# A nanobody against L-rhamnose mutarotase

The surface covered by the binder lay on L-rhamnose mutarotase from Clostridia, where helices, strands and loops came together. It mixed aromatic and aliphatic side chains with polar and charged ones.

Target sequence: MERVAFRLKLRPGKKEEYKKMHDEIWPEMLAVLAEAKISNYTIWCSGDDLFGYYEVPDRNHSNRVLASSPVIARWNEVMANIYYPDIDPETGTVREMELMFKYNLTE

Starting nanobody (VHH): QVQLQESGGGLVQPGGSLRLSCAASGSVSGISYMGWYRQAPGKQREPVAISPTPDVTDYAEPVKGRFTISRDNAQNKVYLQMNSLKPEDTAVYYCWLLDFPFTPSSWGQGTQVTVSS

In silico complex, binder last:
Amino acid sequence: MERVAFRLKLRPGKKEEYKKMHDEIWPEMLAVLAEAKISNYTIWCSGDDLFGYYEVPDRNHSNRVLASSPVIARWNEVMANIYYPDIDPETGTVREMELMFKYNLTE
Amino acid sequence: QVQLQESGGGLVQPGGSLRLSCAASGSVSGISYMGWYRQAPGKQREPVAISPTPDVTDYAEPVKGRFTISRDNAQNKVYLQMNSLKPEDTAVYYCWLLDFPFTPSSWGQGTQVTVSS
């Protein structure tokens, strides 16, 4: 099981809109997450900082599903005014966080 | 695979202007985010201007009001109009493309911009 933690940046004043988009998440988005086999996906917010965590059996599979999805592309267009794509120029991806501790992870 | 080709760099005097161009080719589909980064000698590569969609633009503070990003989505091109150039704008400028935040970015090879009297 691969574990991914990442961070994004909200645009100023967009926290409530970000929350609403996820509270009212498109059923098609849930289908894409299921196809990618993403599980235990949580997103947390502190000020303008967003922190995400999810688990996948195979990151190469999940990346291919997400990269080829027209649903994800539509989602990104809507979300472009809500958050920044704060990428790490050395890795070319969103800023990922290093796992520093795990305890009593089951299944 | 996406390939990016920059052009328009060069040597210019302070106060001058340059227009950078970038053409995207190859397996280009669902292009959402395009933009420009730069790397000055001895510094980390930093964002300059990013266009997540044709209607949204983000600029780094040092270039606001002087640089303008624009896109031609029909031709998969992005431009950077750089006005009122300063010596501190001297850097290698890189075209950048990201289809989705969790996939690797594509980078051009860079074009040198040198601002000196």

All structures and all gains or losses in binding described here came from computation, and none was checked by measurement. Residues are numbered sequentially along each chain, not by an antibody scheme. Every substitution was in the binder, and each trial was built on and compared with the best design so far.

## Positions across the three binding loops

Trial 1 made Tyr33Glu in CDR1. The starting design had no reliable placement on the target, so the tyrosine had no known partners. Predicted affinity fell, and the substitution was dropped. The variant could not be placed reliably either, leaving no contacts to explain the result.

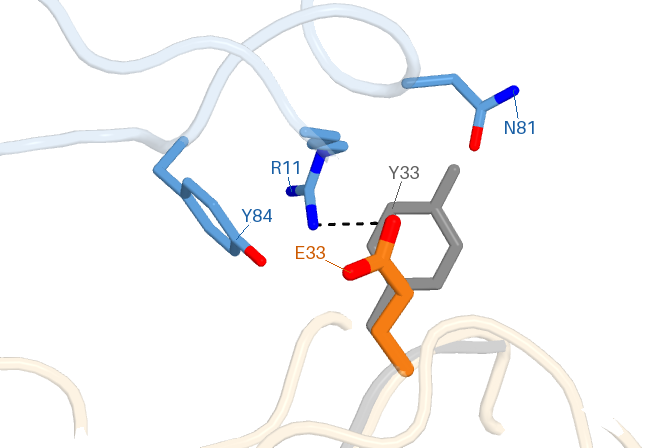
Tyr33Glu near target Arg11, Asn81 and Tyr84, with the old binder laid onto the new pose, the old side chain gray, the new one orange and the target's residues blue. Each close-up shows one of several predicted models, with close polar atoms joined by dashes; some don't hold up in repeat predictions, and the text doesn't count them.

Trial 2 combined Val56Trp/Asp58Lys in CDR2, where neither original residue had assignable contacts. The pair was inferior by the score and was set aside. It added bulk and reversed a charge, but with the binding mode still uncertain, neither change could be singled out.

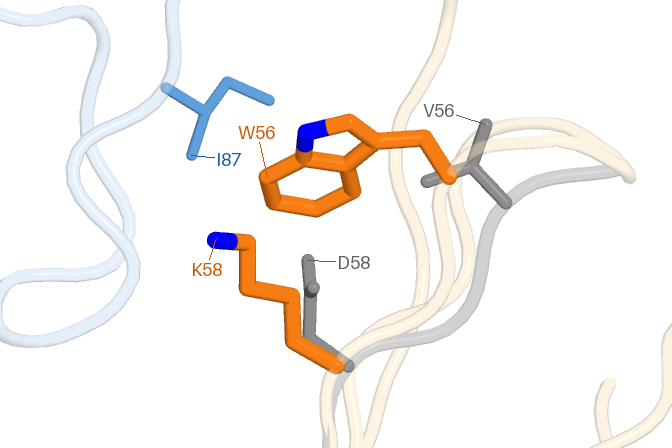
Val56Trp/Asp58Lys with target Ile87, the old binder laid onto the new pose.

Trial 3 made Ser105Arg in CDR3, again at a position with no established partner. This was expected to hurt binding and was not kept. The long, positive side chain brought no dependable pose from which to read a cause.

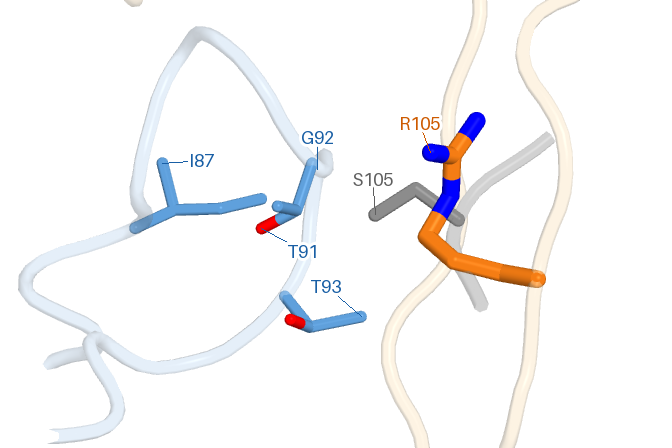
Ser105Arg with target Ile87, Thr91, Gly92 and Thr93.

Trial 4 returned to the unplaced CDR1 tyrosine with Tyr33Leu. The substitution was predicted to diminish binding, so the starting design stayed. The pose remained unresolved. Since both an acidic and an aliphatic replacement had lost ground, the aromatic ring or its hydroxyl may have been useful.

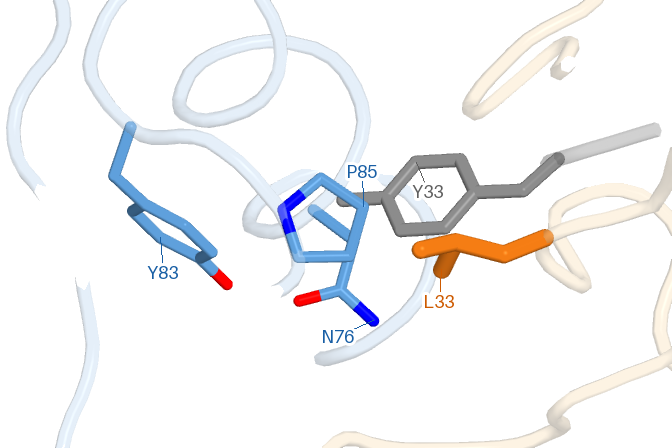
Tyr33Leu with target Asn76, Tyr83 and Pro85.

## CDR3 and CDR1 against the target

Trial 5 made Pro101Val in CDR3, where the proline likewise had no defined contacts. The modelled interface improved greatly, and this became the best design so far. The binder now had a credible pose, with Val101 resting against Leu8 and Tyr83 on the target's strands. Valine probably suited this nonpolar patch, and removing the proline ring may also have let the loop adopt a better-fitting shape.

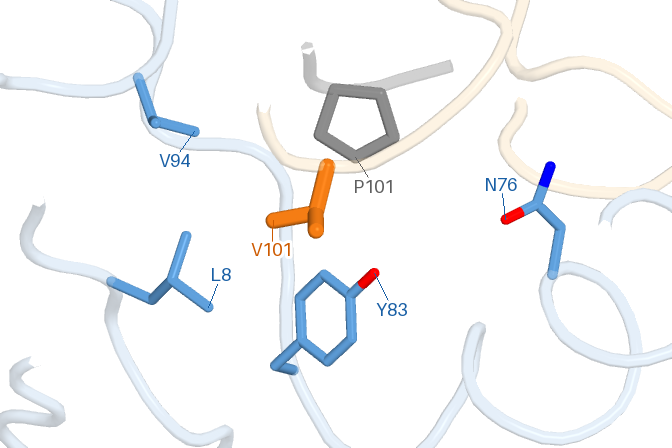
Pro101Val with target Leu8, Asn76, Tyr83 and Val94.

Trial 6 made Ser29Phe in CDR1. The serine had only grazed target Ala67, Ser69 and Ala73. Predicted affinity was essentially unchanged, and the serine was retained. The phenylalanine lay against target Ser68, and binder Ile31 gained contact with target Glu77. A ring beside a small polar residue probably buried too little nonpolar surface to matter.

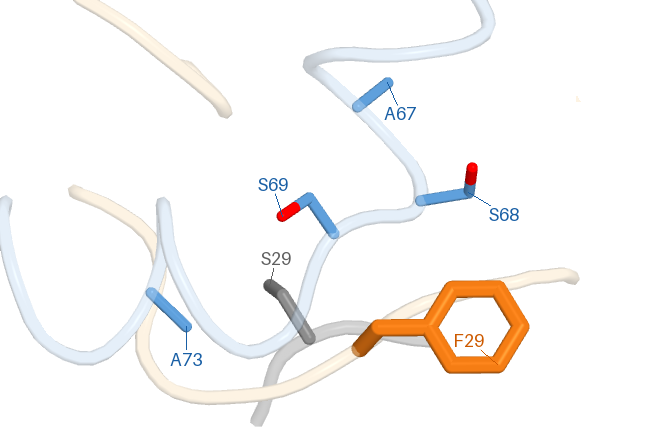
Ser29Phe with target Ala67, Ser68, Ser69 and Ala73.

Trial 7 paired Ser29Gly/Ser105Asp. Ser29 had its light contacts with target Ala67, Ser69 and Ala73, while Ser105 sat against target Gly92 and hydrogen-bonded to its backbone, partly through its own backbone. The modelled interface deteriorated sharply, and the pair was discarded. No reliable pose remained. A carboxylate could have been a poor neighbor for the backbone carbonyl of target Gly92, though added flexibility in CDR1 might also have contributed.

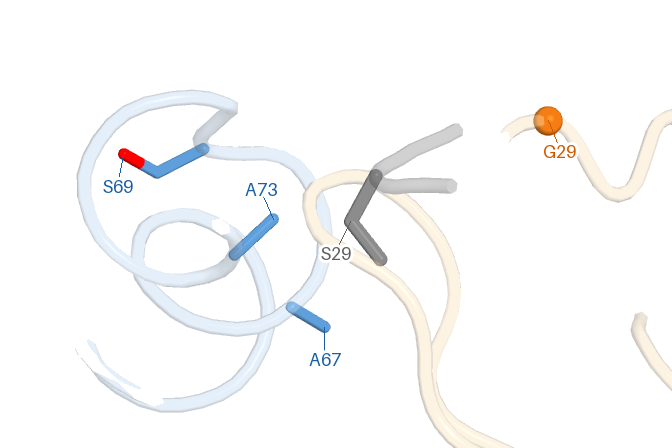
Ser29Gly with target Ala67, Ser69 and Ala73, the variant laid onto the earlier design's pose.

Trial 8 made Asp58Val/Ser105Tyr. Asp58 had formed a salt bridge with target Arg11, and Ser105 had been bonded to target Gly92. The variant was far inferior by the score and went no further. Its position on the target became uncertain. Valine could not sustain the salt bridge, and tyrosine may have crowded the target loop, so either change could have been responsible.

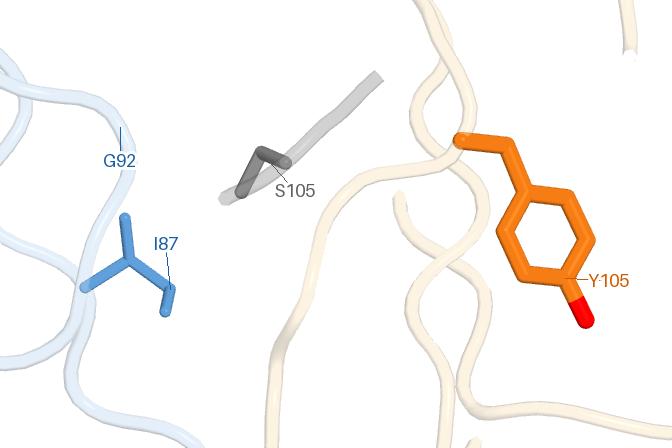
Ser105Tyr with target Ile87 and Gly92, the variant laid onto the earlier design's pose.

Trial 9 made Asp99Tyr/Thr103Pro, both in CDR3. Asp99 had touched target Ala67 and made a backbone hydrogen bond to target Asn76, while Thr103 had leaned on target Asn63 and Leu66. Predicted affinity fell steeply, and neither substitution was kept. The variant had no trustworthy placement. Proline restricts the backbone and might have distorted the loop, but its effect was not separated from that of the tyrosine.

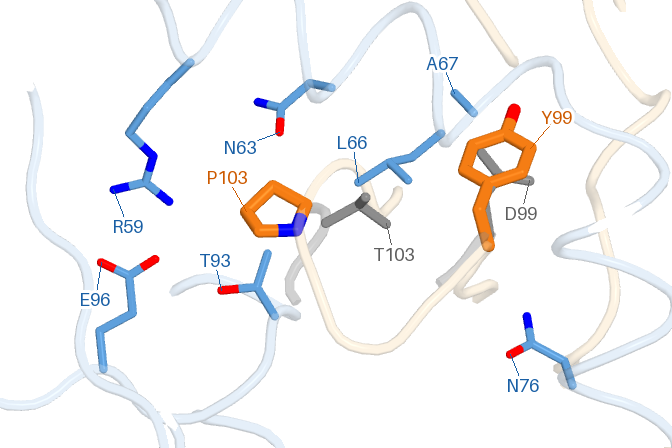
Asp99Tyr/Thr103Pro with target Arg59, Asn63, Leu66, Ala67, Asn76, Thr93 and Glu96.

Trial 10 made Ile31Gly in CDR1, where the isoleucine had merely brushed target Ala73, Asn76 and Glu77. This was predicted to boost binding and was carried forward. Gly31 made a backbone hydrogen bond to target Asn76. The branched isoleucine had offered little packing and may have kept the main chain from approaching this helix at a suitable angle.

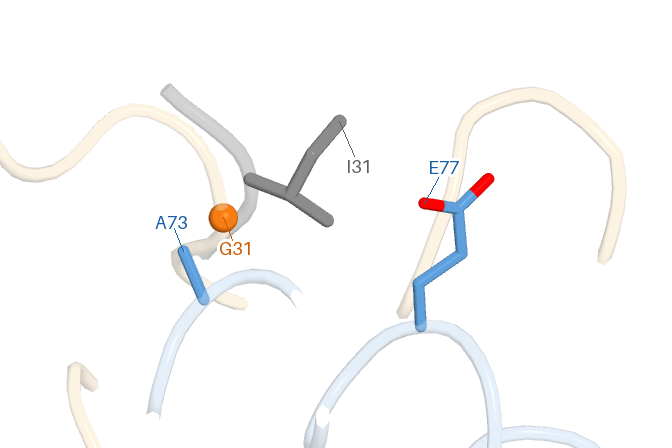
Ile31Gly with target Ala73 and Glu77.

## CDR2 and the later part of CDR3

Trial 11 combined Thr53Tyr/Ser105Tyr. Thr53 in CDR2 had rested against target Glu77, and Ser105 still held its bonds to target Gly92. The pair was expected to hurt binding badly and was dropped. The binder could no longer be placed with confidence. Tyrosine at 105 was shared with trial 8, which made crowding there plausible, although it was never tested alone.

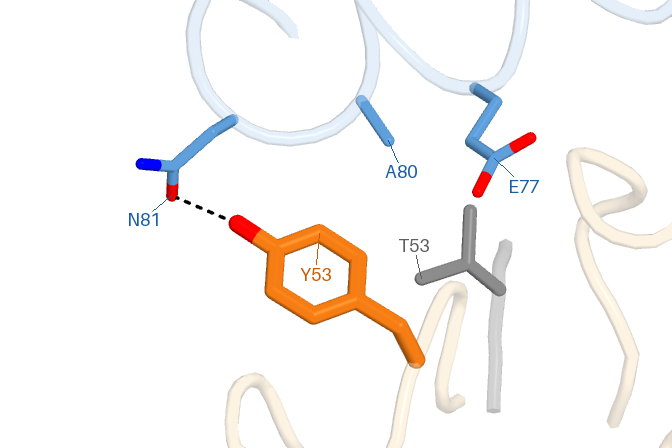
Thr53Tyr with target Glu77, Ala80 and Asn81.

Trial 12 made Phe102Asn/Pro104Glu. Phe102 had nestled among target Phe6, Ile38, Tyr41, Tyr54 and Leu66, and Pro104 had touched target Asn63. The modelled interface deteriorated greatly, leaving the best design so far unchanged.

The pose shifted, with Asn102 only skimming target Asn63 and Ala67 and Glu104 finding no steady partner. Binder Gly31 and Tyr33 lost their contacts with target Asn76, and binder Pro52 left target Ala80. Binder Tyr37, Arg45 and Trp96 picked up contacts with target Pro89, Glu90 and Gly92, respectively. These apparently could not compensate for vacating a hydrophobic pocket, which would suit a polar asparagine poorly, though the loss of Pro104 may also have mattered.

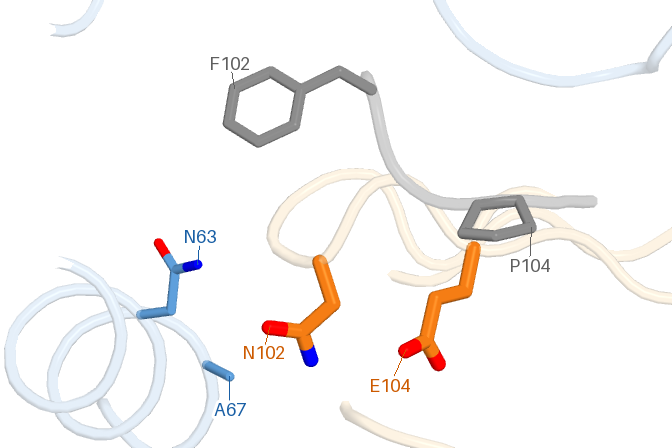
Phe102Asn/Pro104Glu with target Asn63 and Ala67, the old binder laid onto the new pose.

Trial 13 made Gly30Ser/Phe102Leu. Gly30 had no persistent target contact, whereas Phe102 occupied the pocket lined by target Phe6, Ile38, Tyr41, Tyr54 and Leu66. Predicted affinity rose, and both substitutions were adopted. Ser30 also lacked a steady partner, while Leu102 sat against target Phe6, Tyr41 and Tyr54. Leucine kept the position hydrophobic and may have fitted more comfortably, but an indirect effect of the serine on CDR1 could not be excluded.

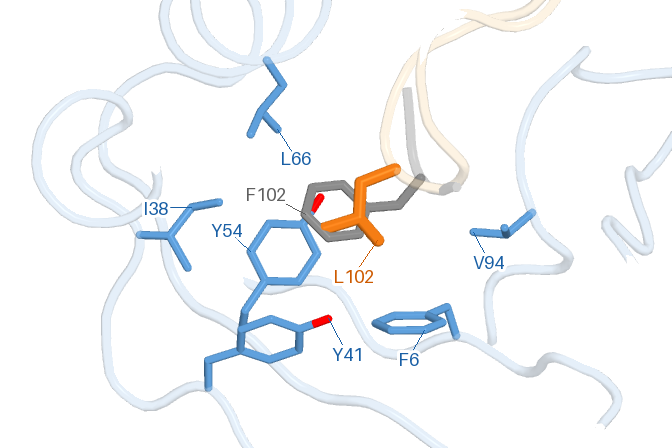
Phe102Leu with target Phe6, Ile38, Tyr41, Tyr54, Leu66 and Val94.

Trial 14 made Leu102Asn/Ser105Glu. The leucine had contacted target Phe6, Tyr41 and Tyr54, and the serine had bonded to target Gly92. Together they were predicted to diminish binding severely and were not retained. No dependable pose survived. Both changes echoed earlier losing variants, with asparagine at the hydrophobic pocket and an acid beside the target loop, so their shares of the loss were unclear.

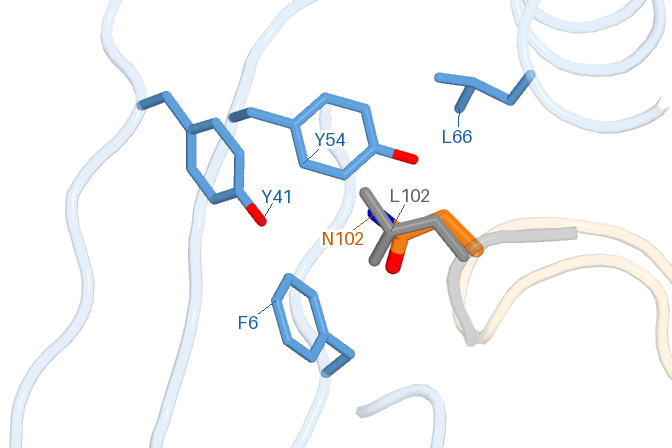
Leu102Asn with target Phe6, Tyr41, Tyr54 and Leu66.

Trial 15 paired Pro52Tyr/Ser105Gly. Pro52 had lain against target Ala80, and Ser105 against target Gly92, with its hydrogen bonds intact. This variant was superior by the score and became the best design so far.

Tyr52 now met target Tyr84, and Gly105 made a backbone hydrogen bond to target Thr93. Binder Trp96 gained a hydrogen bond to the backbone of target Gly92, and binder Leu98 and Val101 reached target Pro85. In exchange, binder Tyr33 lost its hydrogen bond to target Tyr83, Arg45 left target Pro89, and Asp58 stopped resting on target Tyr84. Aromatic packing in CDR2 and a closer fit of glycine to the target loop were both plausible contributors, and neither was isolated.

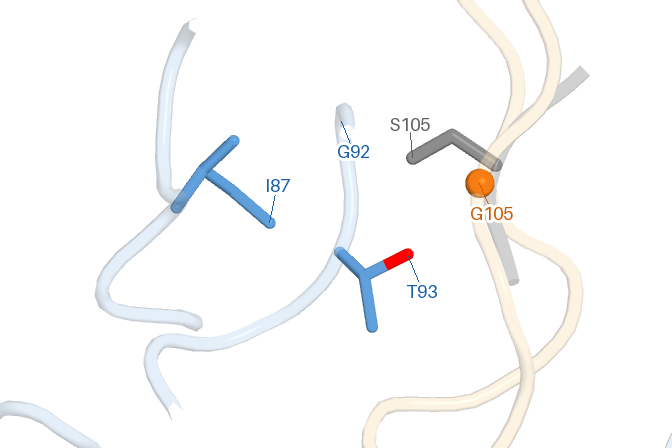
Ser105Gly with target Ile87, Gly92 and Thr93.

## CDR3 between the target's helices and loop

Trial 16 made Phe100Glu/Pro104Phe. Phe100 had covered target Leu66 and Ile72, and Pro104 had touched target Asn63. Predicted affinity fell heavily, and the pair was set aside.

Glu100 contacted target Ala67 and Ile72 and made a backbone hydrogen bond to target Asn76, while Phe104 stayed by target Asn63. Binder Leu98, Val101 and Leu102 gained contacts with target Thr93, Leu66 and Val94, respectively. However, binder Asp99 lost its hold on target Ala67 and Asn76, and binder Tyr33 left Asn76 as well. Placing a charge against a nonpolar helix face was probably costly, and replacing the proline may have loosened the loop.

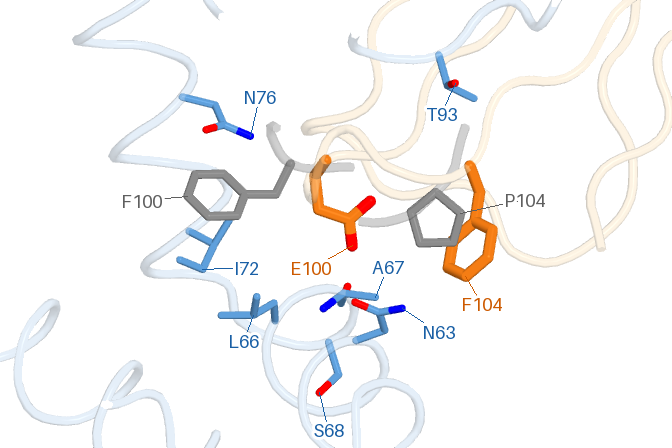
Phe100Glu/Pro104Phe with target Asn63, Leu66, Ala67, Ser68, Ile72, Asn76 and Thr93.

Trial 17 made Leu98Arg, at a leucine that had rested on target Pro85. The modelled interface deteriorated markedly, so the leucine stayed.

Arg98 hydrogen-bonded to the backbone of target Pro85 and Asp86 and lay along target Ile87 and Val94. Binder Tyr33, Gly105 and Trp107 also gained interactions, with target Asn76, Gly92 and Ile87, respectively. Yet binder Tyr52 lost target Tyr84, Val101 lost target Pro85, and Leu102 lost target Leu66. The new hydrogen bonds apparently did not repay the disturbed packing and the likely cost of partly burying a charge.

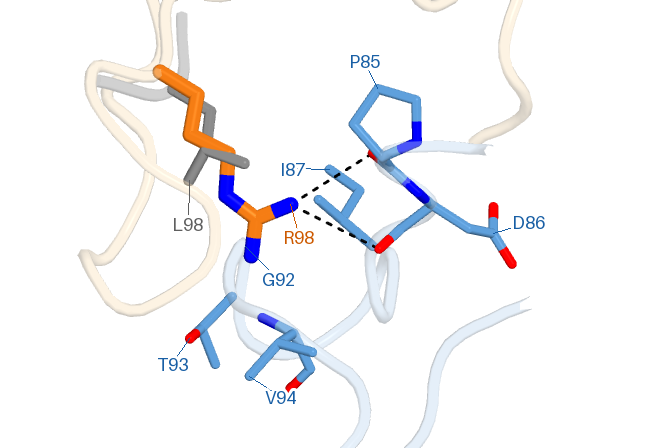
Leu98Arg with target Pro85, Asp86, Ile87, Gly92, Thr93 and Val94.

Trial 18 combined Gly31Tyr/Asp99Phe. Both original residues had made backbone hydrogen bonds to target Asn76, and Asp99 had also touched target Ala67. The variant was about level by the score and was not adopted.

Both backbone bonds persisted, and Phe99 kept the Ala67 contact. Tyr31 lay against target Ala73 and Glu77 and hydrogen-bonded to the latter, while binder Phe100 reached target Trp75. These additions brought no net predicted gain, suggesting that the main chain mattered more than the side chains at these positions. Tolerance of an aromatic at 99 also pointed toward Thr103Pro as the likelier problem in trial 9.

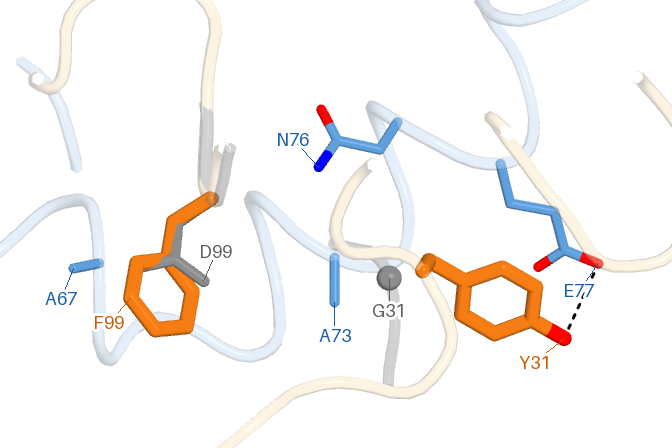
Gly31Tyr/Asp99Phe with target Ala67, Ala73, Asn76 and Glu77.

## The whole interface

The best design overall was that of trial 15, carrying Gly30Ser/Ile31Gly/Pro52Tyr/Pro101Val/Phe102Leu/Ser105Gly. Its predicted affinity was far above that of the starting nanobody, and its interface was modelled with confidence.

Final sequence: QVQLQESGGGLVQPGGSLRLSCAASGSVSSGSYMGWYRQAPGKQREPVAISYTPDVTDYAEPVKGRFTISRDNAQNKVYLQMNSLKPEDTAVYYCWLLDFVLTPGSWGQGTQVTVSS

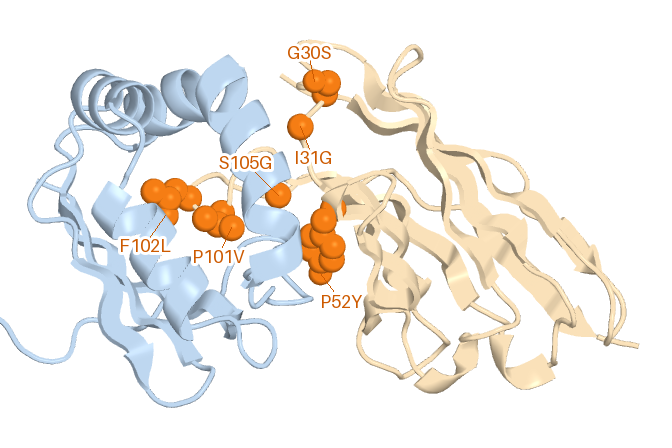
The whole final complex, with the target pale blue, the binder pale orange and the side chains that differ from the start as orange spheres.

The predictions favored a hydrophobic CDR3 at the center of this interface. Binder Leu98 met target Pro85, Phe100 covered target Leu66 and Ile72, and Val101 contacted target Leu8, Tyr83 and Pro85. Binder Leu102 occupied the pocket of target Phe6, Tyr41, Tyr54 and Leu66. Valine in place of proline at 101 gave the only large gain traced to a single substitution.

Around that core, the models favored backbone hydrogen bonds from binder positions 31 and 99 to target Asn76, and a small residue at 105 beside target Gly92 and Thr93. The preferred design also had tyrosines at 33 and 52, against target Pro85 and Tyr84, and kept Asp58 paired with target Arg11. Binder Trp96 and the framework residues Tyr37 and Trp107 lined the target loop from Ile87 to Gly92.

The predictions argued against arginine at binder position 98 and against replacing Tyr33 with glutamate or leucine. With less certainty, because the evidence came mostly from paired substitutions, they disfavored polar or charged residues at 100 and 102, bulky or charged ones at 105, and adding proline at 103 or removing it at 104. Extra contacts at the edge did not raise predicted affinity, and extra hydrogen bonds did not help when they came at the expense of hydrophobic packing.